Substitutions in a minibinder against a thioredoxin-like protein

The target is a thiol-disulfide isomerase/thioredoxin from Eubacteriales, possibly one domain of a larger protein. Its site combines a strand edge with neighbouring loops and helices. The binder has 70 residues.

Target sequence: MSSNATCYIGVTQNTQEGSQTNQDAEKEEMKAPDFTVLDADGNSVNLSDLFGKPIVLNFWASWCPPCKSKMPEFNEVYEEVGEDITFMMVDLADGQRETKEKGAQYVKDQGFSFPVYFDTKQDAVSKYGIASIPTTIFIDKDGYIVTGAEGAIGVKTLQKGIDLIK

Starting binder: QIIDVKLIYYNAIPDDEIKKKLKKIAKRFIERAEEFLKDVDDDDDIKGVFFWTSLGGNKYAFRIPYKLNQ

Modelled complex:
């Protein structure tokens, strides 16, 4: 019964005419909604701070088995292309089921080298309406969302998404 | 396999003119989704592919559900 709008929080009331989107009327892709998360040192980072290279944005948590099963493959690809493609691995650190400490410890224990970020204020998850994890979003160097995949993806699918944004 | 394309709107129901433009955009997104899903590994667990667009100051998403070929 719910409308198709239940896939994204805040689905009504934002009808801003004449914004920057008019300059992008022919652009098929949407400018990626900005958000603020913490890096491993506790510093605030905005998604828009990372624009300039294509971005692989991934939402995960250490309690999520399908997330964890594919993270080694994400790390493998990161080690191959990470100088040219930004990885933003966002841990849904809600302070309940997942904490920044649990997520950080998991990454340390696994020896992953990709950069991790912590959505401690639920800003990223709410802006993107994340209803299930893992979810991976592919953003081009100009900050436009090209596509996203809901579910666990491995190296082959990850490379295809990267090819779309590089 | 791609089954149906669903339009998801975030802040406004599109009028007929916007719907026409969205249909043209959707055709291009479906083609991209078909290429993206071509030869997907069996051990991936993809539930759907999303494409986002901004038109007339509003945000729209196309969710293309994916049925696992198991």

At the outset, the binder's second strand pairs with target G148 and E150, while its first helix and following loop meet the helix carrying target K160. All structures and binding effects here come from computation, not experiment. Each mutant is compared with the parent sequence, the best design so far. Substitutions are always in the binder.

If we introduce L7→T and R32→L, is the binder predicted to hold on differently? Yes, it loses hold, and no reliable pose emerges. Binder L7 has no steady contact, but helix residue R32 forms a salt bridge with target E29 and a hydrogen bond to the V146 backbone. Leucine's side chain can do neither, though either substitution could be responsible.

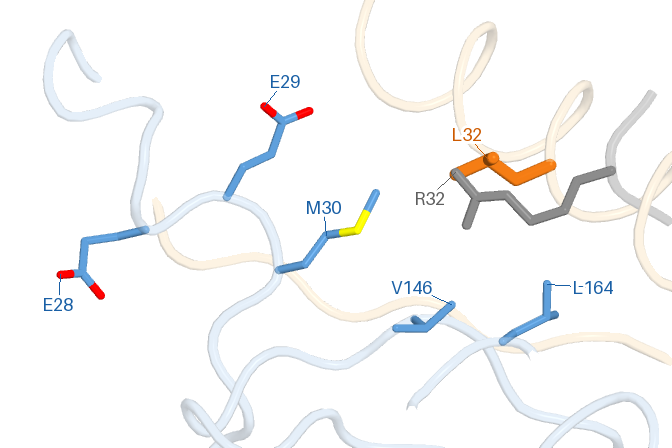
R32→L near target E29, V146 and L164, with the old side chain grey, the new one orange and target residues blue. Only one of the repeated predictions is pictured each time, with dashes for its possible hydrogen bonds; the text counts only contacts that most of the models share.

Is I46→G with S54→N predicted to strengthen or weaken binding? To weaken it greatly, leaving the pose uncertain. In the parent, loop residue I46 rests against target I153, and strand residue S54 against target M30. Glycine gives up a hydrophobic side chain and may loosen the loop, but its effect is not isolated.

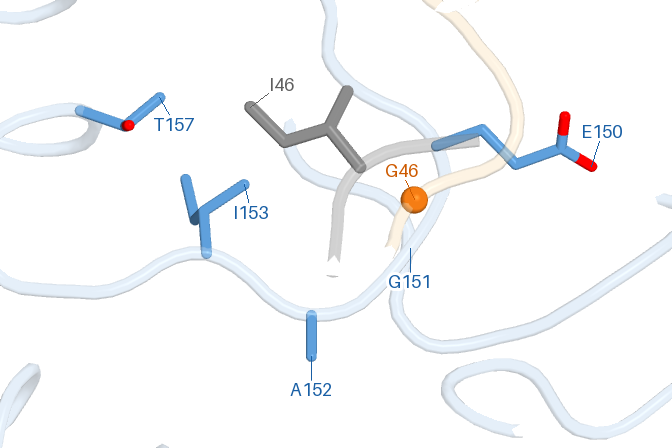
I46→G near target A152, I153 and T157.

Does T53→V favour or disfavour modelled binding? Neither, it seems. Threonine, in the second strand, hydrogen-bonds to the backbone of target E28; valine lacks the hydroxyl and only grazes that residue. The bond appears dispensable, although the pose also shifts.

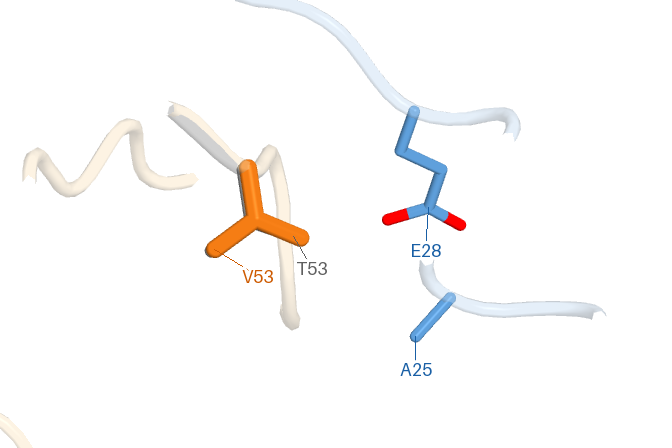
T53→V near target A25 and E28, with the old binder overlaid on the new pose.

What is the expected affinity change for D44→P? None to speak of. This loop aspartate pairs with target K70 and hydrogen-bonds to G154 and T157, whereas proline makes no lasting contact. New contacts between the two chains' N-terminal stretches may compensate.

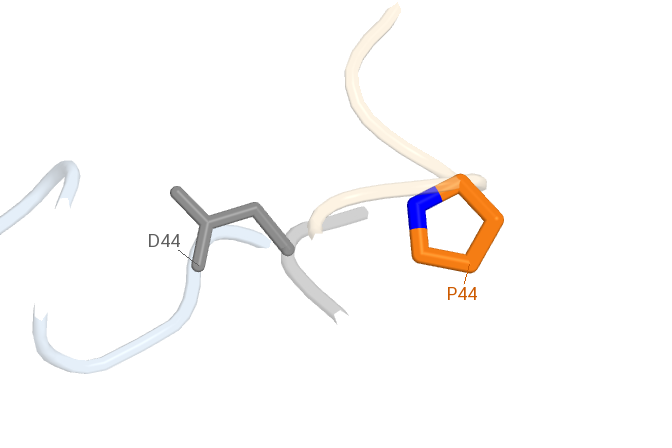
D44→P, with the old binder overlaid on the new pose.

Is predicted binding impaired by E31→K with G48→A? Not at all; it is enhanced. Helix position 31 goes from no steady contact to brushing target Q16, and position 48 keeps its backbone bond to target E150. Alanine may steady the strand, and the N-terminal stretches gain backbone pairing, but the cause is unresolved. This mutant becomes the parent sequence.

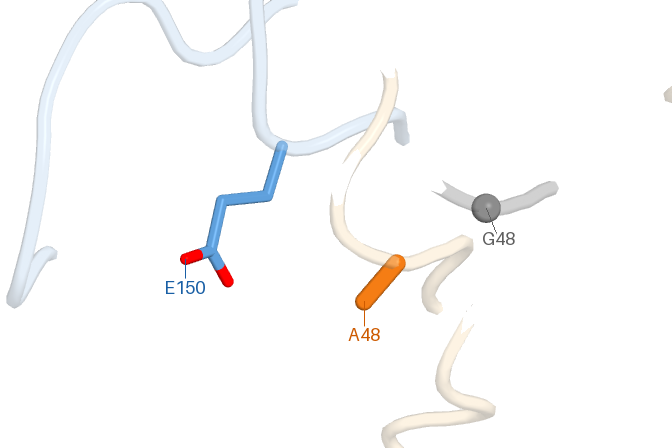
G48→A beside target E150.

With F29→P and W52→R, does the modelled hold change? Yes, it slackens. Binder F29 loses its light touch on target E28, and proline may distort the helix. Strand residue W52 covers target M30, I137, I145 and G148; arginine retains only M30 and I145, and its charge probably suits this greasy patch poorly.

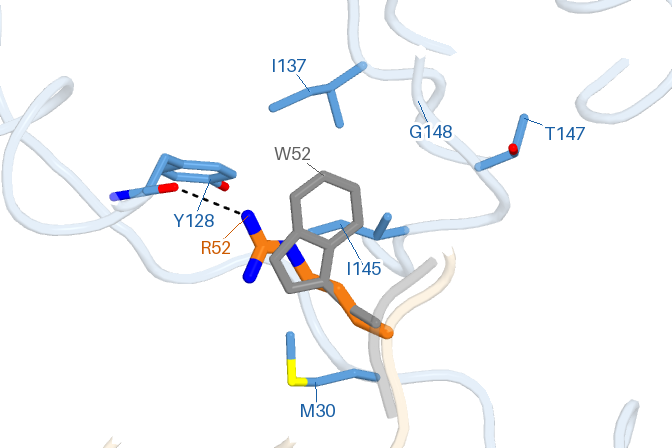
W52→R among target M30, I137, I145 and G148.

Should V49→R with F51→Q strengthen or weaken binding? The prediction is much weaker binding, with no dependable pose. Binder V49 skims target T147 and G148, and F51 lies against T147. Long polar replacements might disturb the pairing strand or the binder's own fold.

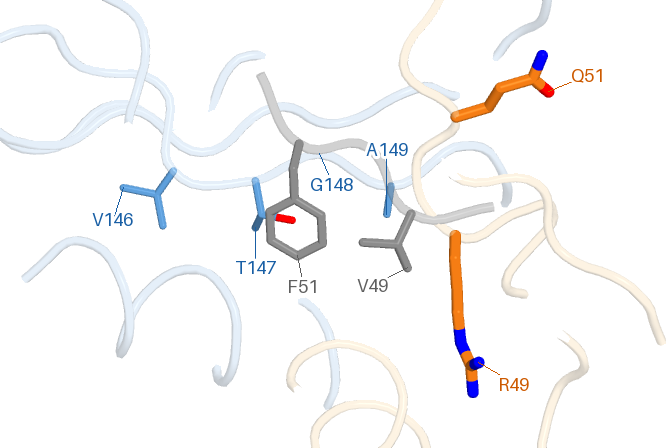
V49→R and F51→Q near target T147 and G148, with the mutant overlaid on the parent's pose.

Does E34→K with A61→K favour or disfavour computed binding? It favours it. Helix position 34 makes no steady contact either way. In the third strand, lysine 61 just reaches target Y128 and G129, which alanine does not. That reach or the added positive charge may help, even as the N-terminal backbone pairing disappears. Both substitutions join the parent sequence.

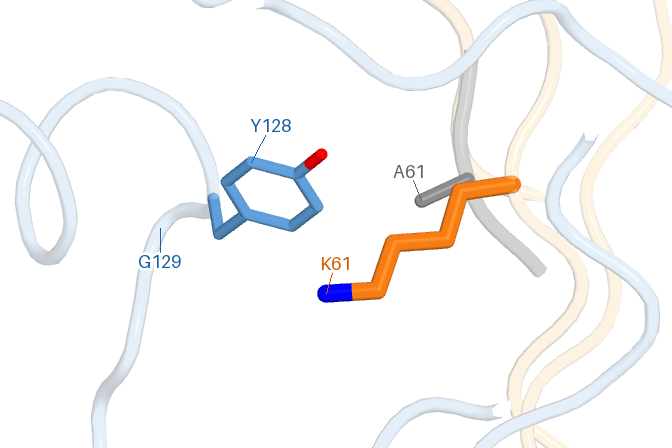
A61→K beside target Y128 and G129.

How is affinity expected to change with K61→E? It falls sharply. Contact with target Y128 and G129 vanishes, and the binder's helix loses hydrogen bonds to target K160. Since alanine also makes no contact yet serves in earlier parents, the negative charge itself is a likely problem.

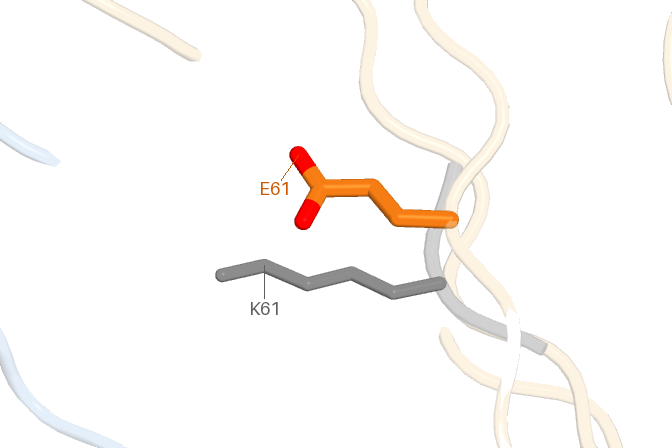
K61→E, with the old binder overlaid on the new pose.

Do D44→Q and D45→E impair predicted binding? No, it is preserved. Position 44 again surrenders its contacts around target K70 and T157, and position 45 trades a backbone bond to target A152 for glancing contacts. Renewed N-terminal pairing may offset these loop losses.

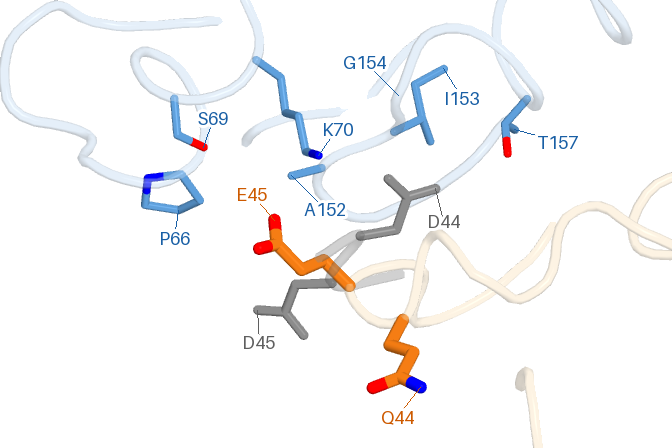
D44→Q and D45→E near target K70, A152 and T157.

If we swap in F36→L and K59→F, does the predicted grip differ? Yes, it is far weaker. Helix residue F36 nestles against target T157, K160, G161 and L164, while the smaller leucine reaches only T157 and K160. Strand position 59 touches target M30 either way. Poorer filling at 36 is a plausible cause, though unproven.

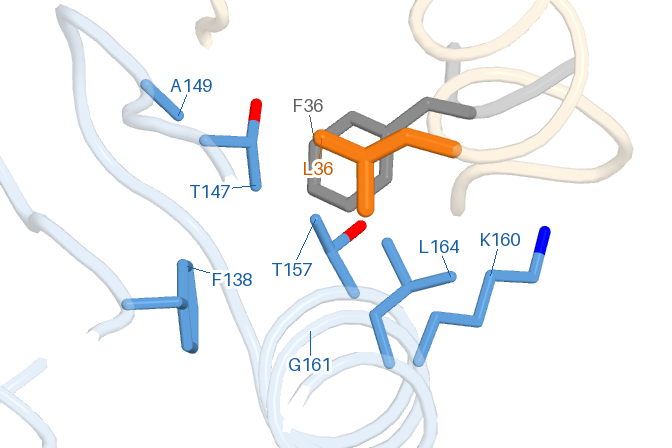
F36→L near target T157, K160, G161 and L164.

Is R28→F with F36→L predicted to strengthen or weaken binding? To weaken it. Binder position 28, in the helix, exchanges its salt bridge with target E28 for contact with D24 and K27, and binder R32 loses its salt bridges too. Leucine 36 keeps only target K160. Both leucine mutants suggest that the ring matters, but neither tests it alone.

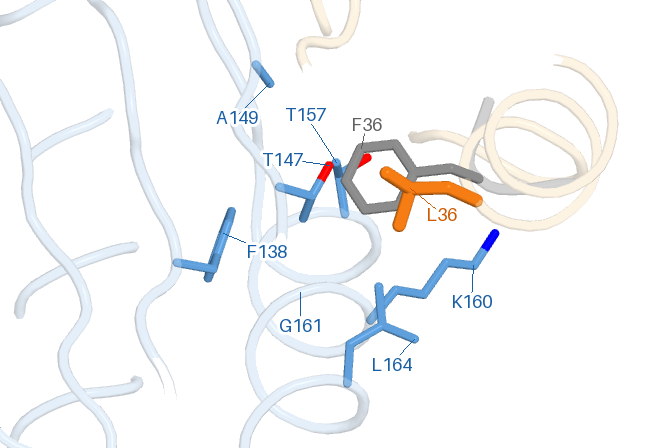
F36→L near target F138, K160 and L164.

Does D39→W favour or disfavour binding in the model? Neither, apparently. This loop position gives up a backbone bond to target K156 and leans on K160 instead. The new packing may balance that loss and the disappearance of nearby hydrogen bonds to K160.

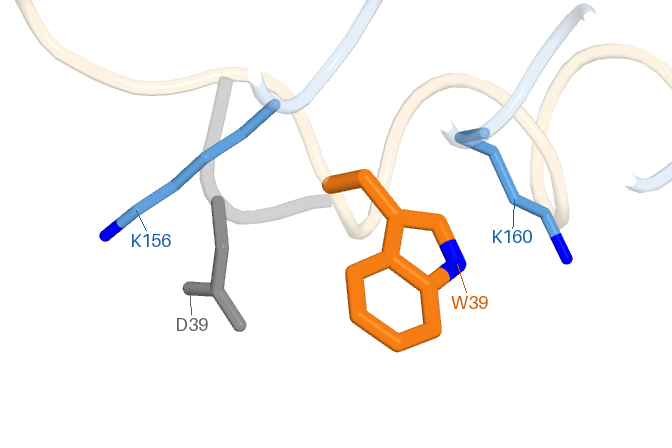
D39→W beside target K156 and K160.

What affinity change is expected from R32→P? A large decrease. Arginine bridges to target E28 and E29, while proline has no stable contact. Proline also lacks the backbone NH a helix needs, so lost charge pairing and helix distortion may both contribute.

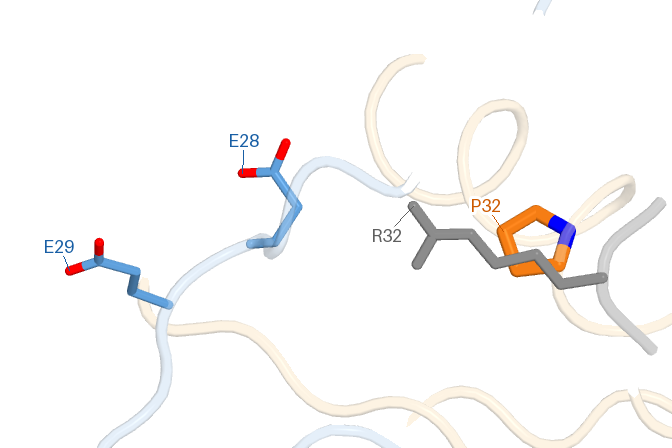
R32→P near target E28 and E29.

Is computed binding impaired by F50→S? No, it holds about level. Serine loses the ring's packing against target G148 and E150 but keeps the strand's backbone bonds to T147 and G148. Those bonds seem to matter more than bulk.

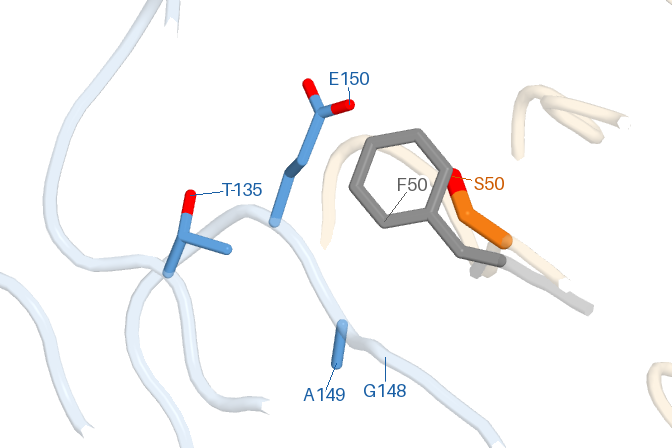
F50→S beside target G148 and E150.

With F50→H, is the binder predicted to hold on differently? Yes, it holds on better. Histidine preserves the backbone bonds and ring packing, and adds a hydrogen bond to target E150. A polar ring plausibly suits this acidic neighbour better than phenylalanine or the short serine. The substitution enters the parent sequence.

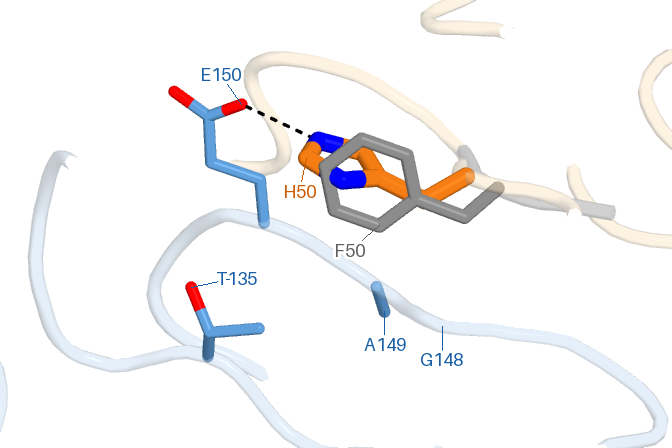
F50→H beside target G148 and E150.

Is H50→Y with F51→D predicted to strengthen or weaken binding? To weaken it. Tyrosine retains histidine's contacts, including the bond to target E150, and adds T135. Aspartate replaces packing against target T147 with a hydrogen bond. Losing binder F51 is the likelier cost, though the shifted pose leaves doubt.

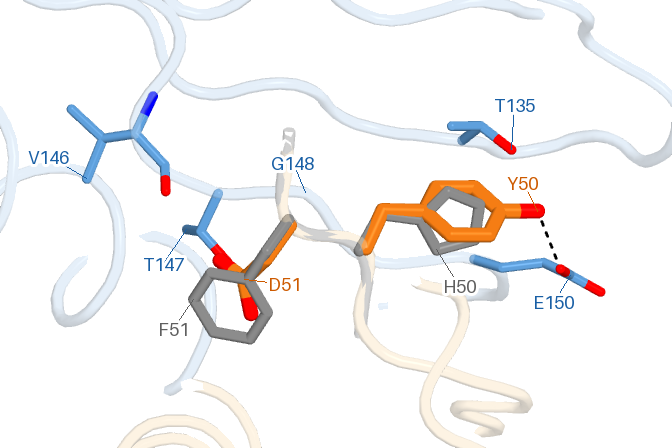
H50→Y and F51→D near target T135, T147 and E150, with the old binder overlaid on the new pose.

Does W52→P favour or disfavour predicted binding? It strongly disfavours it. Proline leaves target M30, I137 and G148, touching P33, Y128 and I145 instead, and the binder's helix loses salt bridges to target E28 and E29. Proline probably both underfills the patch and bends the strand.

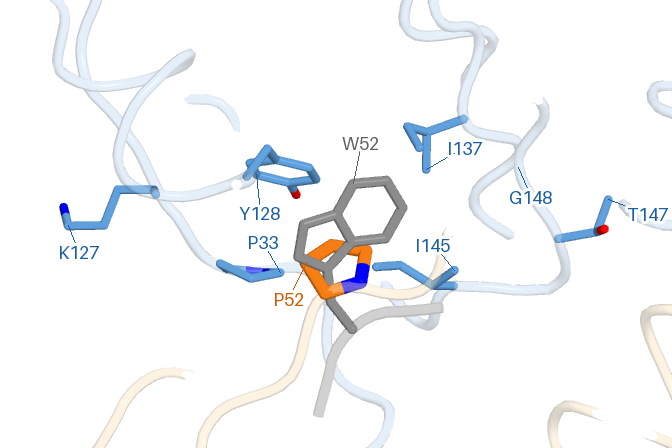
W52→P near target P33, Y128, I137 and I145.

The best design carries E31→K, E34→K, G48→A, F50→H and A61→K. It is predicted to bind far better than the starting binder, with a confidently modelled interface in which binder K61 hydrogen-bonds to the backbone of target Y128 and G129.

Final binder: QIIDVKLIYYNAIPDDEIKKKLKKIAKRFIKRAKEFLKDVDDDDDIKAVHFWTSLGGNKYKFRIPYKLNQ

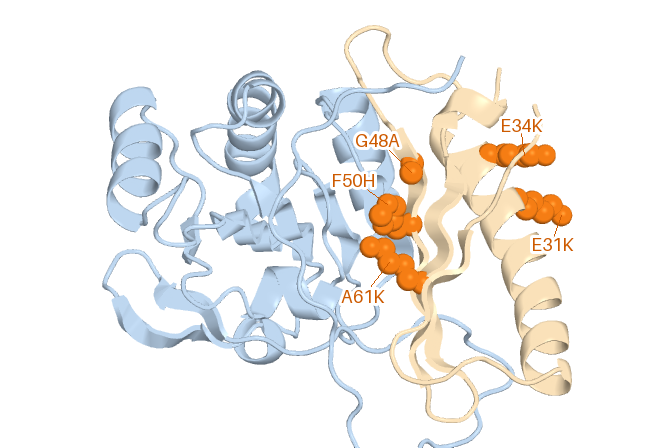
The final complex, with the target pale blue, the binder pale orange and side chains that differ from the start as orange spheres.

For this target, the predictions favour an intact binder strand paired along target T147 to E150, with histidine at binder position 50 to bond to E150. They favour tryptophan at 52 over the hydrophobic patch around target M30, I137 and I145, and arginine at 32 facing the acidic E28 and E29. Evidence from paired substitutions also supports keeping binder R28, F36, I46, V49 and F51, with F36 filling the space by target T157 and L164.

Lysine suits binder position 61 in these models, while positions 39, 44, 45 and 53 tolerate the replacements tried. The predictions argue against glutamate at 61, proline at 32 or 52 and, less certainly, a smaller side chain at 36 or a polar one at 51.